Designing a nanobody against a bacterial winged helix-turn-helix protein

The target is a bacterial winged helix-turn-helix domain-containing protein, possibly just one domain of it: MPNLVFTPVPHGTVYDAKILSFCYYQAHKVSEIAEYLGVSDSTYFRKQVLENLAENQYLERSKVLRAVYYKTNPKMVRIQ

The starting binder is a nanobody (VHH): QVQLVESGGGLVQPGGRLRLSCAASGFISSIFFMQWYRQSPGTERELVAAIRIKFGDADYGDSVKGRFTISRDNAKTTVYLEMNSLKPEDTATYYCSALINWRNYWGRGTQVTVSS

Co-folded model of the target and the binder:
């Protein structure tokens, strides 16, 4: 996974850097991101962490059938 | 870019089975999903099955769950749709799609007709 440089995310969390690195080369569904971070797939995680990153354009969000997938927007980050 | 060629469609009786194939060629290394859609005249295209090419996990629309299976070959260049217990309402043109950078690329489709 790449080391990334990016502008601090408004209302960001300690998880932002790990999430953006994890999703840089491959889109991941919410359960996979939660498992990678060792956190619960909670309403807080979905709304306050993932949706915040997507609302600020750091993550691109798409729904495919029953699951939501996130991929890092390469325009918002730079590989160190 | 990417080229998709479907095959395996045809006429089958209710309760029958068919296997569709979709061969992908060209710039295939960035494909995230391979998908099967279907469309009947006068309706919108319906996503019926999707498989993540890298991971091999699959998901299905409610109308086909338990009856249809999507799979991929070892080279990840061909995907299949095994259709069992076919019903007249499964009659449609079936389209293969590759999802690349959240954009769909389409094959020309193959006709499936389920009739007595």
């Amino acid at each position: 996974m790449p080391n990334l440089v990016f502008t601090p995310v408004p209302h960001g969390t300690v998880y932002d850097a790990k999430i953006l690195s994890f999703c840089y080369y491959q889109a991941h569904k919410v359960s996979e991101i939660a498992e990678y971070l060792g956190v619960s797939d909670s309403t807080y995680f979905r709304k306050q962490v993932l949706e915040n990153l997507a609302e600020n354009q750091y993550l691109e969000r798409s729904k495919v059938l029953r699951a939501v997938y996130y991929k890092t927007n390469p325009k918002m980050v730079r590989i160190q | 870019q990417v080229q998709l060629v479907e095959s395996g469609g045809g006429l089958v009786q209710p309760g029958g089975r068919l296997r569709l194939s979709c061969a992908a060629s060209g710039f295939i290394s960035s494909i995230f999903f391979m998908q099967w859609y279907r469309q009947s005249p006068g309706t919108e295209r319906e996503l019926v099955a999707a498989i993540r090419i890298k991971f091999g996990d699959a998901d299905y629309g409610d109308s086909v769950k338990g009856r249809f299976t999507i799979s991929r070959d070892n080279a990840k260049t061909t995907v299949y749709l095994e259709m069992n217990s076919l019903k007249p309402e499964d009659t449609a043109t079936y389209y293969c799609s590759a999802l690349i950078n959240w954009r769909n690329y389409w094959g020309r489709g193959t006709q499936v007709t389920v009739s007595s």

Residues are numbered sequentially along each chain, not by an antibody scheme. All structures and outcomes here come from computation, and none from experiment.

The site spans loops, strands and a helix of the target. At the start, the binder's Phe32, Phe33 and Trp102 gather around target Tyr69, with target Ala27, Ser62 and Val64 alongside. Binder Arg52 and Asp57 form salt bridges with target Glu32 and Lys29, respectively, while binder Asp59 and Asp62 both pair with target Arg66. Each round makes replacements in the running best, initially the starting design, and is judged against it.

1. What follows from changing the binder's lysine 54 to arginine in CDR2? Predicted binding is essentially unchanged. Both side chains are long and positively charged, and both rest against target Gln26, so the interface gains nothing new. The starting design remains the running best.

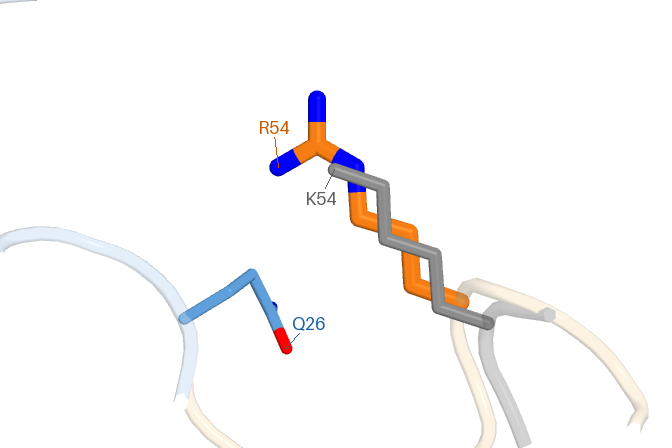
Lysine 54 to arginine beside target Gln26, with the old side chain gray, the new one orange and target residues blue. These views use one predicted model apiece and draw its polar contacts as dashes; the text counts only contacts that most of the models share.

2. How does the binder fare with phenylalanine 33 to tryptophan in CDR1 and alanine 50 to leucine in CDR2? It is expected to be a weaker binder. Phe33 lies against target Val64 and Tyr69, and Ala50 grazes target Val64 and Leu65, but the variant cannot be placed reliably. Enlarging both may crowd this hydrophobic patch. Neither replacement is kept.

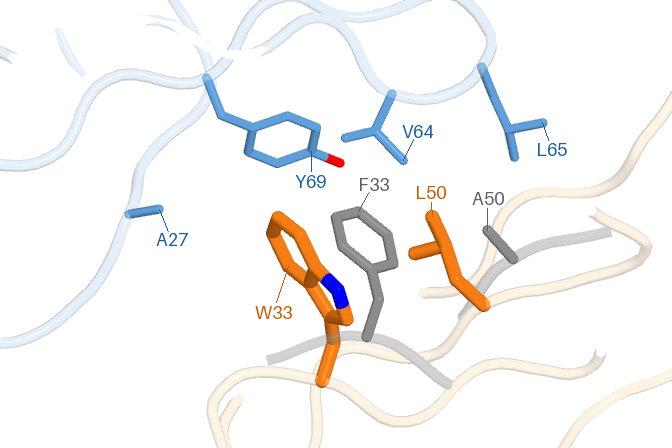
Phenylalanine 33 to tryptophan and alanine 50 to leucine, with target Ala27, Val64, Leu65 and Tyr69.

3. What happens when CDR3 takes leucine 99 to lysine and tryptophan 102 to phenylalanine? The pair is predicted to stabilize the complex. Leu99 only brushes target Val64, whereas Lys99 forms a salt bridge with target Glu60. Trp102 sits on target Ala27, Ser62 and Tyr69; Phe102 instead meets target Glu60 and Asn73 and hydrogen-bonds to Glu60 through its backbone. Binder Asn101 gains hydrogen bonds to target Glu60, Lys71 and the Thr72 backbone. This network seems to outweigh losing binder Asp57's salt bridge and binder Asp59's hydrogen bond to the target Arg66 backbone. Both replacements enter the running best, their separate shares unknown.

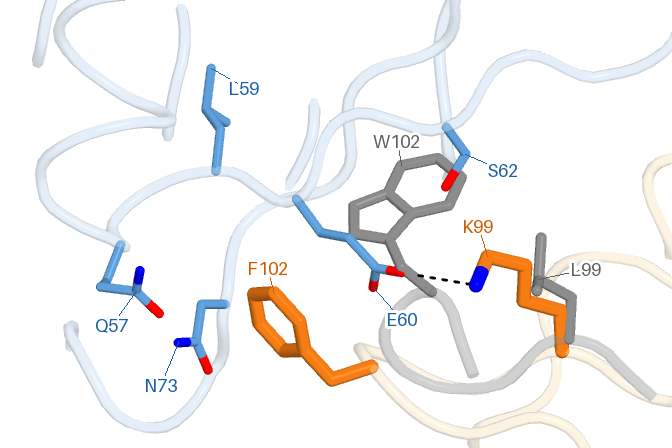
Leucine 99 to lysine and tryptophan 102 to phenylalanine near target Glu60, Ser62 and Asn73, with the old binder laid onto the new pose.

4. What comes of lysine 54 to arginine together with phenylalanine 55 to tyrosine in CDR2? The result is expected to be a stronger binder. Arg54 now reaches target Tyr25 as well as Gln26. Tyr55 keeps the ring's contacts with target Gln26 and His28 and adds a hydrogen bond to His28, plausibly through its hydroxyl. Binder Arg52 also settles against Gln26. Arg54 alone made no difference in round 1, but that was another background, so the credit stays with the pair. Both are carried forward.

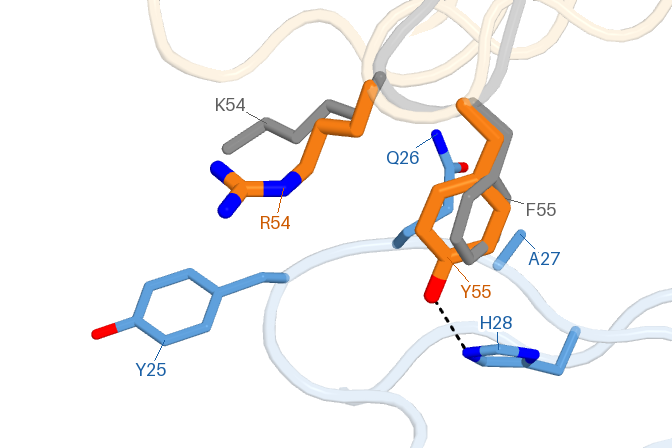
Lysine 54 to arginine and phenylalanine 55 to tyrosine, with target Tyr25, Gln26, Ala27 and His28.

5. Where do arginine 52 to tryptophan and tyrosine 55 to threonine leave the design? They are predicted to destabilize the complex severely, and no dependable binding arrangement emerges. In the running best, Arg52 pairs with target Glu32, hydrogen-bonds to the target Ala27 backbone and leans on target Gln26 and Tyr69. Tryptophan cannot supply that charge, and threonine is probably too short to reach target His28 as Tyr55 does. Both are discarded.

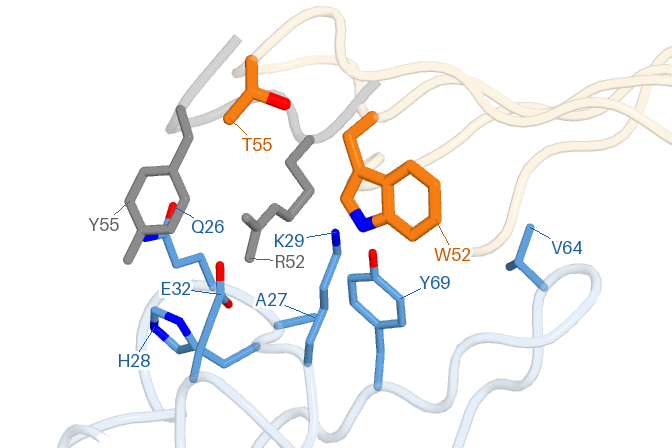
Arginine 52 to tryptophan and tyrosine 55 to threonine, with target Gln26, Ala27, His28, Glu32 and Tyr69.

6. What is the effect of aspartate 59 to glycine in CDR2? A much weaker binder is expected. Asp59 rests on target Leu65 and forms a salt bridge with target Arg66, while glycine, lacking a side chain, hardly meets Leu65 and loses the bridge. Binder Arg54 also parts from target Tyr25. This lone replacement suggests that the acidic side chain is an anchor, and Asp59 stays.

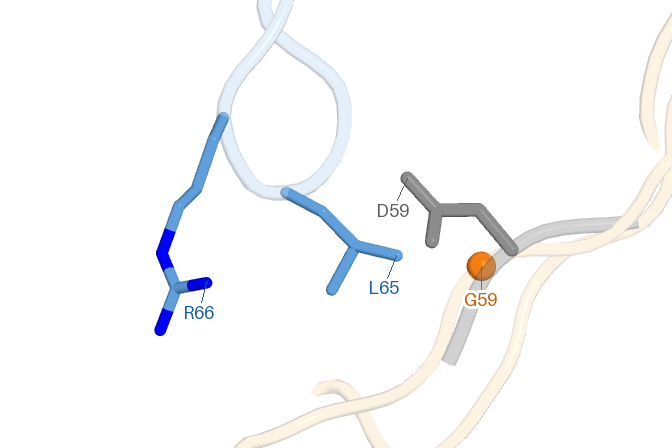
Aspartate 59 to glycine, with target Leu65 and Arg66.

7. How do phenylalanine 32 to valine in CDR1 and phenylalanine 102 to tyrosine in CDR3 affect binding? Together they are predicted to destabilize the complex. Val32 still touches target Ala27 and Lys71 but lacks Phe32's backbone hydrogen bond to target Gln26, and binder Phe33 picks up contact with Ala27. Tyr102 repeats the contacts of Phe102. The visible loss is at position 32, though the added hydroxyl could also carry a cost. The running best is unchanged.

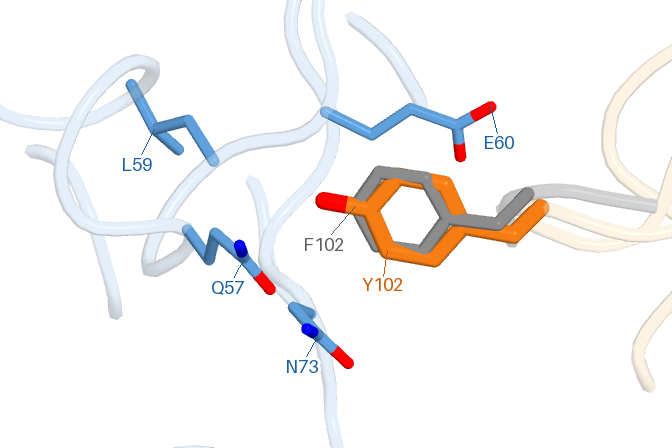
Phenylalanine 102 to tyrosine, with target Leu59, Glu60 and Asn73.

8. What do arginine 52 to lysine and arginine 54 to glutamine do in CDR2? This variant is expected to be a far weaker binder, and its position on the target is uncertain. Lysine retains the charge that Arg52 offers target Glu32, but lacks the flat guanidinium group that can pack and donate hydrogen bonds in several directions. Glutamine is neutral and shorter than Arg54, which spans target Tyr25 and Gln26. Either change could be responsible, and both arginines remain.

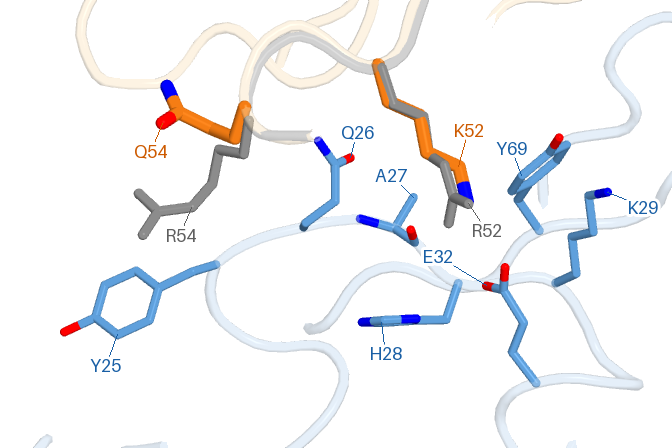
Arginine 52 to lysine and arginine 54 to glutamine near target Tyr25, Gln26 and Glu32, with the variant laid onto the earlier design's pose.

9. What about phenylalanine 102 to isoleucine on its own? It is predicted to destabilize the complex greatly. Ile102 still touches target Glu60, but the backbone hydrogen bond and the contact with target Asn73 disappear. Binder Lys99 loses its salt bridge, and binder Asn101 its hydrogen bonds to target Glu60 and Thr72. A branched side chain apparently cannot hold CDR3 in place as the flat ring does, so Phe102 is retained.

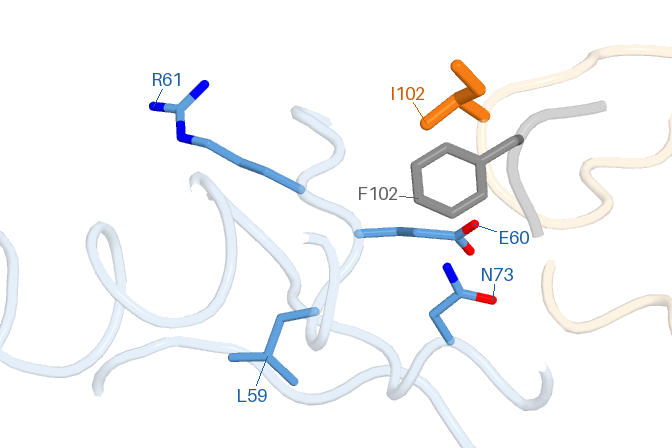
Phenylalanine 102 to isoleucine, with target Leu59, Glu60, Arg61 and Asn73.

10. How does isoleucine 53 to tyrosine in CDR2 turn out? The design is expected to be a weaker binder. Old and new side chains alike only skim target Gln26, so the contacts do not explain the result. Ile53 stays.

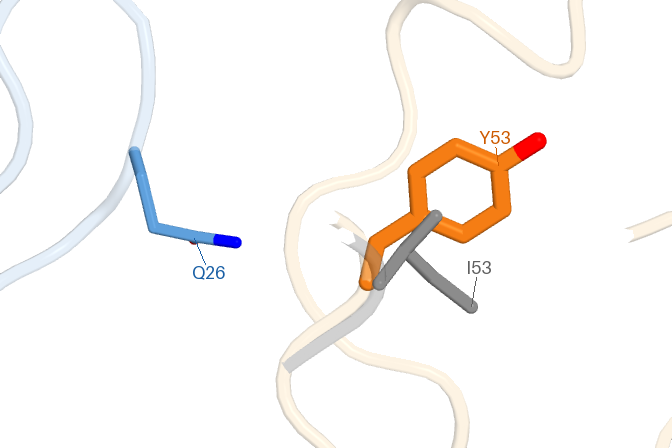
Isoleucine 53 to tyrosine, with target Gln26.

11. What results from arginine 54 to lysine in CDR2 with asparagine 101 to serine in CDR3? The prediction is a strongly destabilized complex. Lys54 holds on to target Tyr25 but not Gln26. Asn101 hydrogen-bonds to target Glu60, Lys71 and Thr72 and lies against target Pro74, whereas the shorter serine merely brushes Glu60 and Pro74. Losing those bonds is the likelier cause, although this round does not separate the replacements. Neither is adopted.

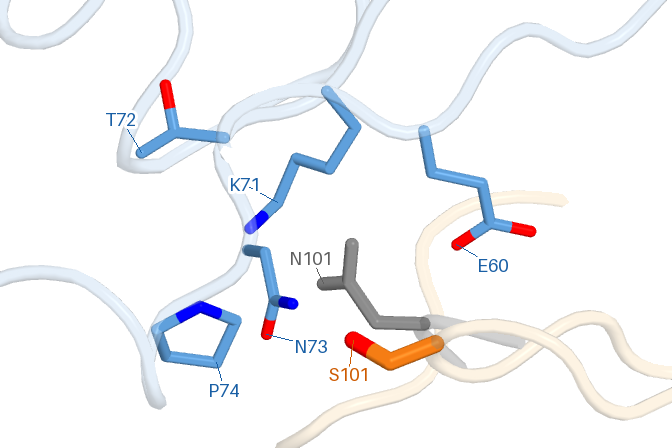
Asparagine 101 to serine, with target Glu60, Lys71, Thr72 and Pro74.

12. What happens with phenylalanine 32 to histidine in CDR1 and aspartate 59 to methionine in CDR2? Weaker binding is expected. His32 preserves the backbone hydrogen bond to target Gln26 and the contact with target Lys71, but leaves target Ala27, which binder Phe33 now touches. Uncharged Met59 gives up target Leu65 and the Arg66 salt bridge for contact with target Tyr69. The new packing seems not to repay these losses, and the running best stands.

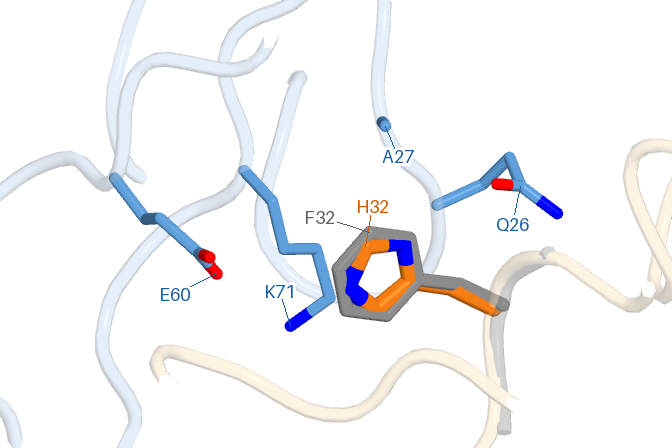
Phenylalanine 32 to histidine, with target Gln26, Ala27 and Lys71.

13. How does CDR1 respond to phenylalanine 32 to tryptophan and phenylalanine 33 to tyrosine? These replacements are predicted to destabilize the complex sharply. Trp32 spreads onto target Ser62 and Tyr69 but loses the backbone bond to target Gln26. Tyr33 keeps target Val64 and trades Tyr69 for a hydrogen bond to Ser62. Binder Arg52, Arg54 and Tyr55 each lose a contact with the target's 25–28 loop, and Arg52 nears the like-charged target Lys29, although binder Asp57 regains its bridge to that lysine. The larger side chains may dislodge CDR2. Both phenylalanines stay.

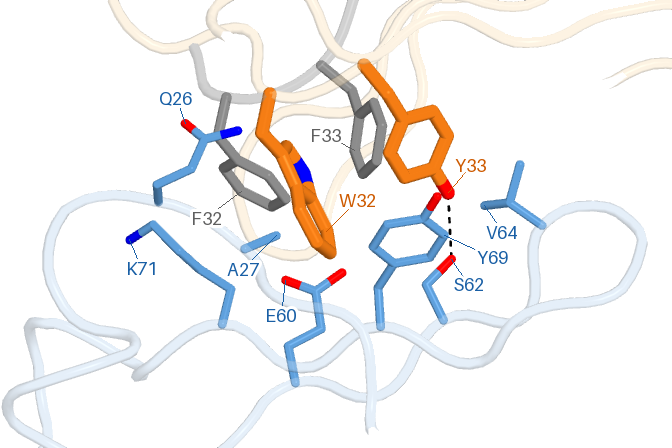
Phenylalanine 32 to tryptophan and phenylalanine 33 to tyrosine, with target Gln26, Ala27, Ser62, Val64 and Tyr69.

14. What follows from tyrosine 55 to threonine in CDR2 and lysine 99 to isoleucine in CDR3? They are expected to give a much weaker binder. Thr55 finds no lasting partner where Tyr55 holds target Gln26 and His28, and Ile99 exchanges the target Glu60 salt bridge for contact with target Val64. The binder shifts: its Phe32 moves from target Lys71 to Tyr69, its Ala50 meets target Leu65, and its Arg54 leaves target Tyr25 and hydrogen-bonds to Gln26. These substitutes apparently fall short of the lost polar anchors, and the variant is set aside.

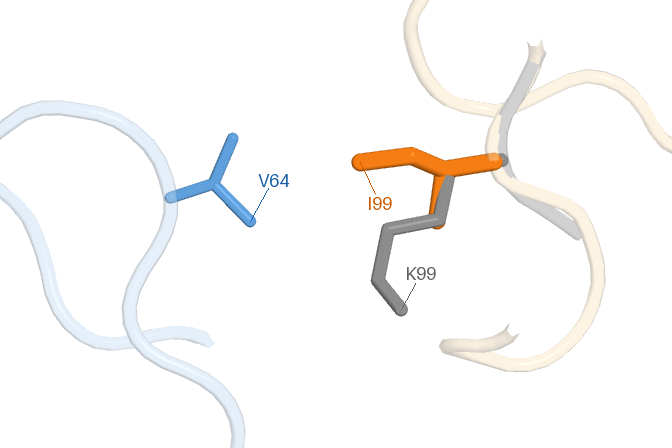
Lysine 99 to isoleucine beside target Val64, with the old binder laid onto the new pose.

15. What is the outcome of aspartate 59 to lysine in CDR2 plus asparagine 101 to glycine in CDR3? The pair is predicted to destabilize the complex heavily, leaving no trustworthy model of it. Lysine would face target Arg66 with a like charge where Asp59 forms a salt bridge, and glycine has no amide side chain to offer target Glu60, Lys71 or Thr72. Both changes plausibly contribute, and neither is kept.

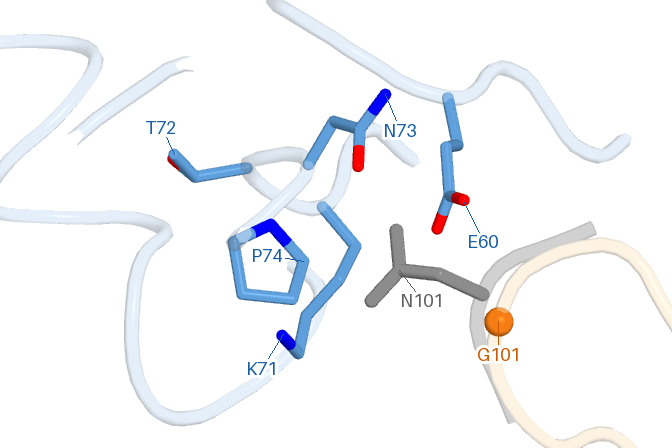
Asparagine 101 to glycine, with target Glu60, Lys71, Thr72 and Pro74.

16. What does asparagine 101 to lysine do by itself? A far weaker binder is expected, with no clear placement on the target. Lysine might seem to suit target Glu60, but target Lys71 is close by too. Asparagine's amide both donates and accepts hydrogen bonds, so it can serve both residues, whereas lysine's longer side chain only donates. Along with the serine and glycine variants, this suggests a need for precise size and polarity. Asn101 remains.

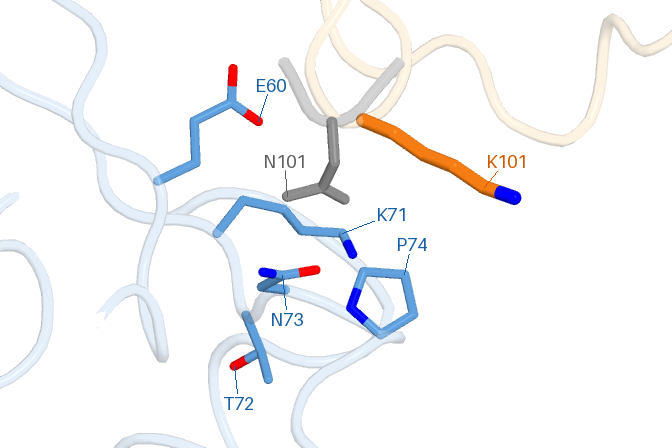
Asparagine 101 to lysine, with target Glu60, Lys71, Thr72 and Pro74.

17. How does glutamine 35 to phenylalanine in CDR1 change things? It is predicted to stabilize the complex greatly. Polar Gln35 scarcely reaches target Val64, while Phe35 packs against it, and the other main contacts persist. The ring probably buries more of the hydrophobic valine, which binder Phe33 also covers. This variant becomes the running best.

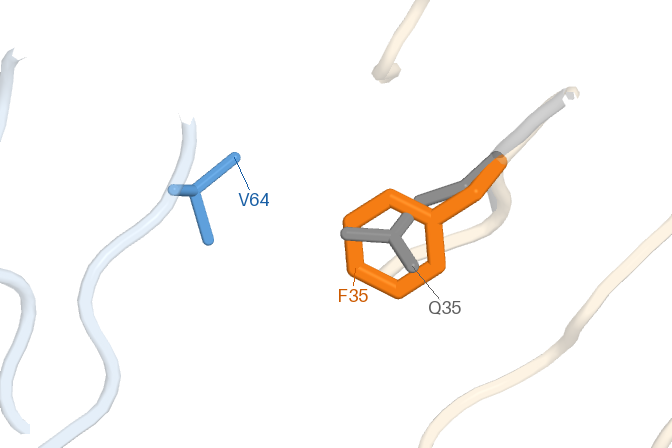
Glutamine 35 to phenylalanine, with target Val64.

The best design overall carries Phe35, Arg54, Tyr55, Lys99 and Phe102. Its interface is modelled with confidence, and it is expected to be a far stronger binder than the starting nanobody: QVQLVESGGGLVQPGGRLRLSCAASGFISSIFFMFWYRQSPGTERELVAAIRIRYGDADYGDSVKGRFTISRDNAKTTVYLEMNSLKPEDTATYYCSAKINFRNYWGRGTQVTVSS

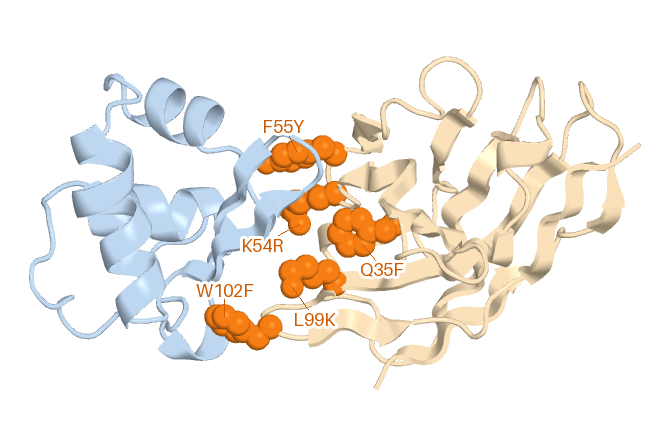
The whole final complex, with the target pale blue, the binder pale orange and side chains that differ from the start as orange spheres.

What does this target want from a binder? The predictions favor aromatic cover in the middle of the site: binder Phe32 on target Ala27 and Lys71, Phe33 on target Val64 and Tyr69, and Phe35 on Val64. Around target Glu60, they favor a positive side chain at binder position 99, asparagine at 101 and a phenylalanine ring at 102. For the target's 25–28 loop and Glu32, they favor the binder's Arg52, Arg54 and Tyr55, though the evidence there comes mostly from paired replacements. Target Leu65 and Arg66 are best met by aspartate at binder position 59.

The predictions argue against removing that aspartate, replacing binder Asn101, or putting isoleucine at 102 or tyrosine at 53. Variants that enlarge binder Phe32 or Phe33, or shorten Tyr55, also do poorly, always alongside another change. Overall, the models favor keeping the polar anchors intact while adding hydrophobic contact at target Val64.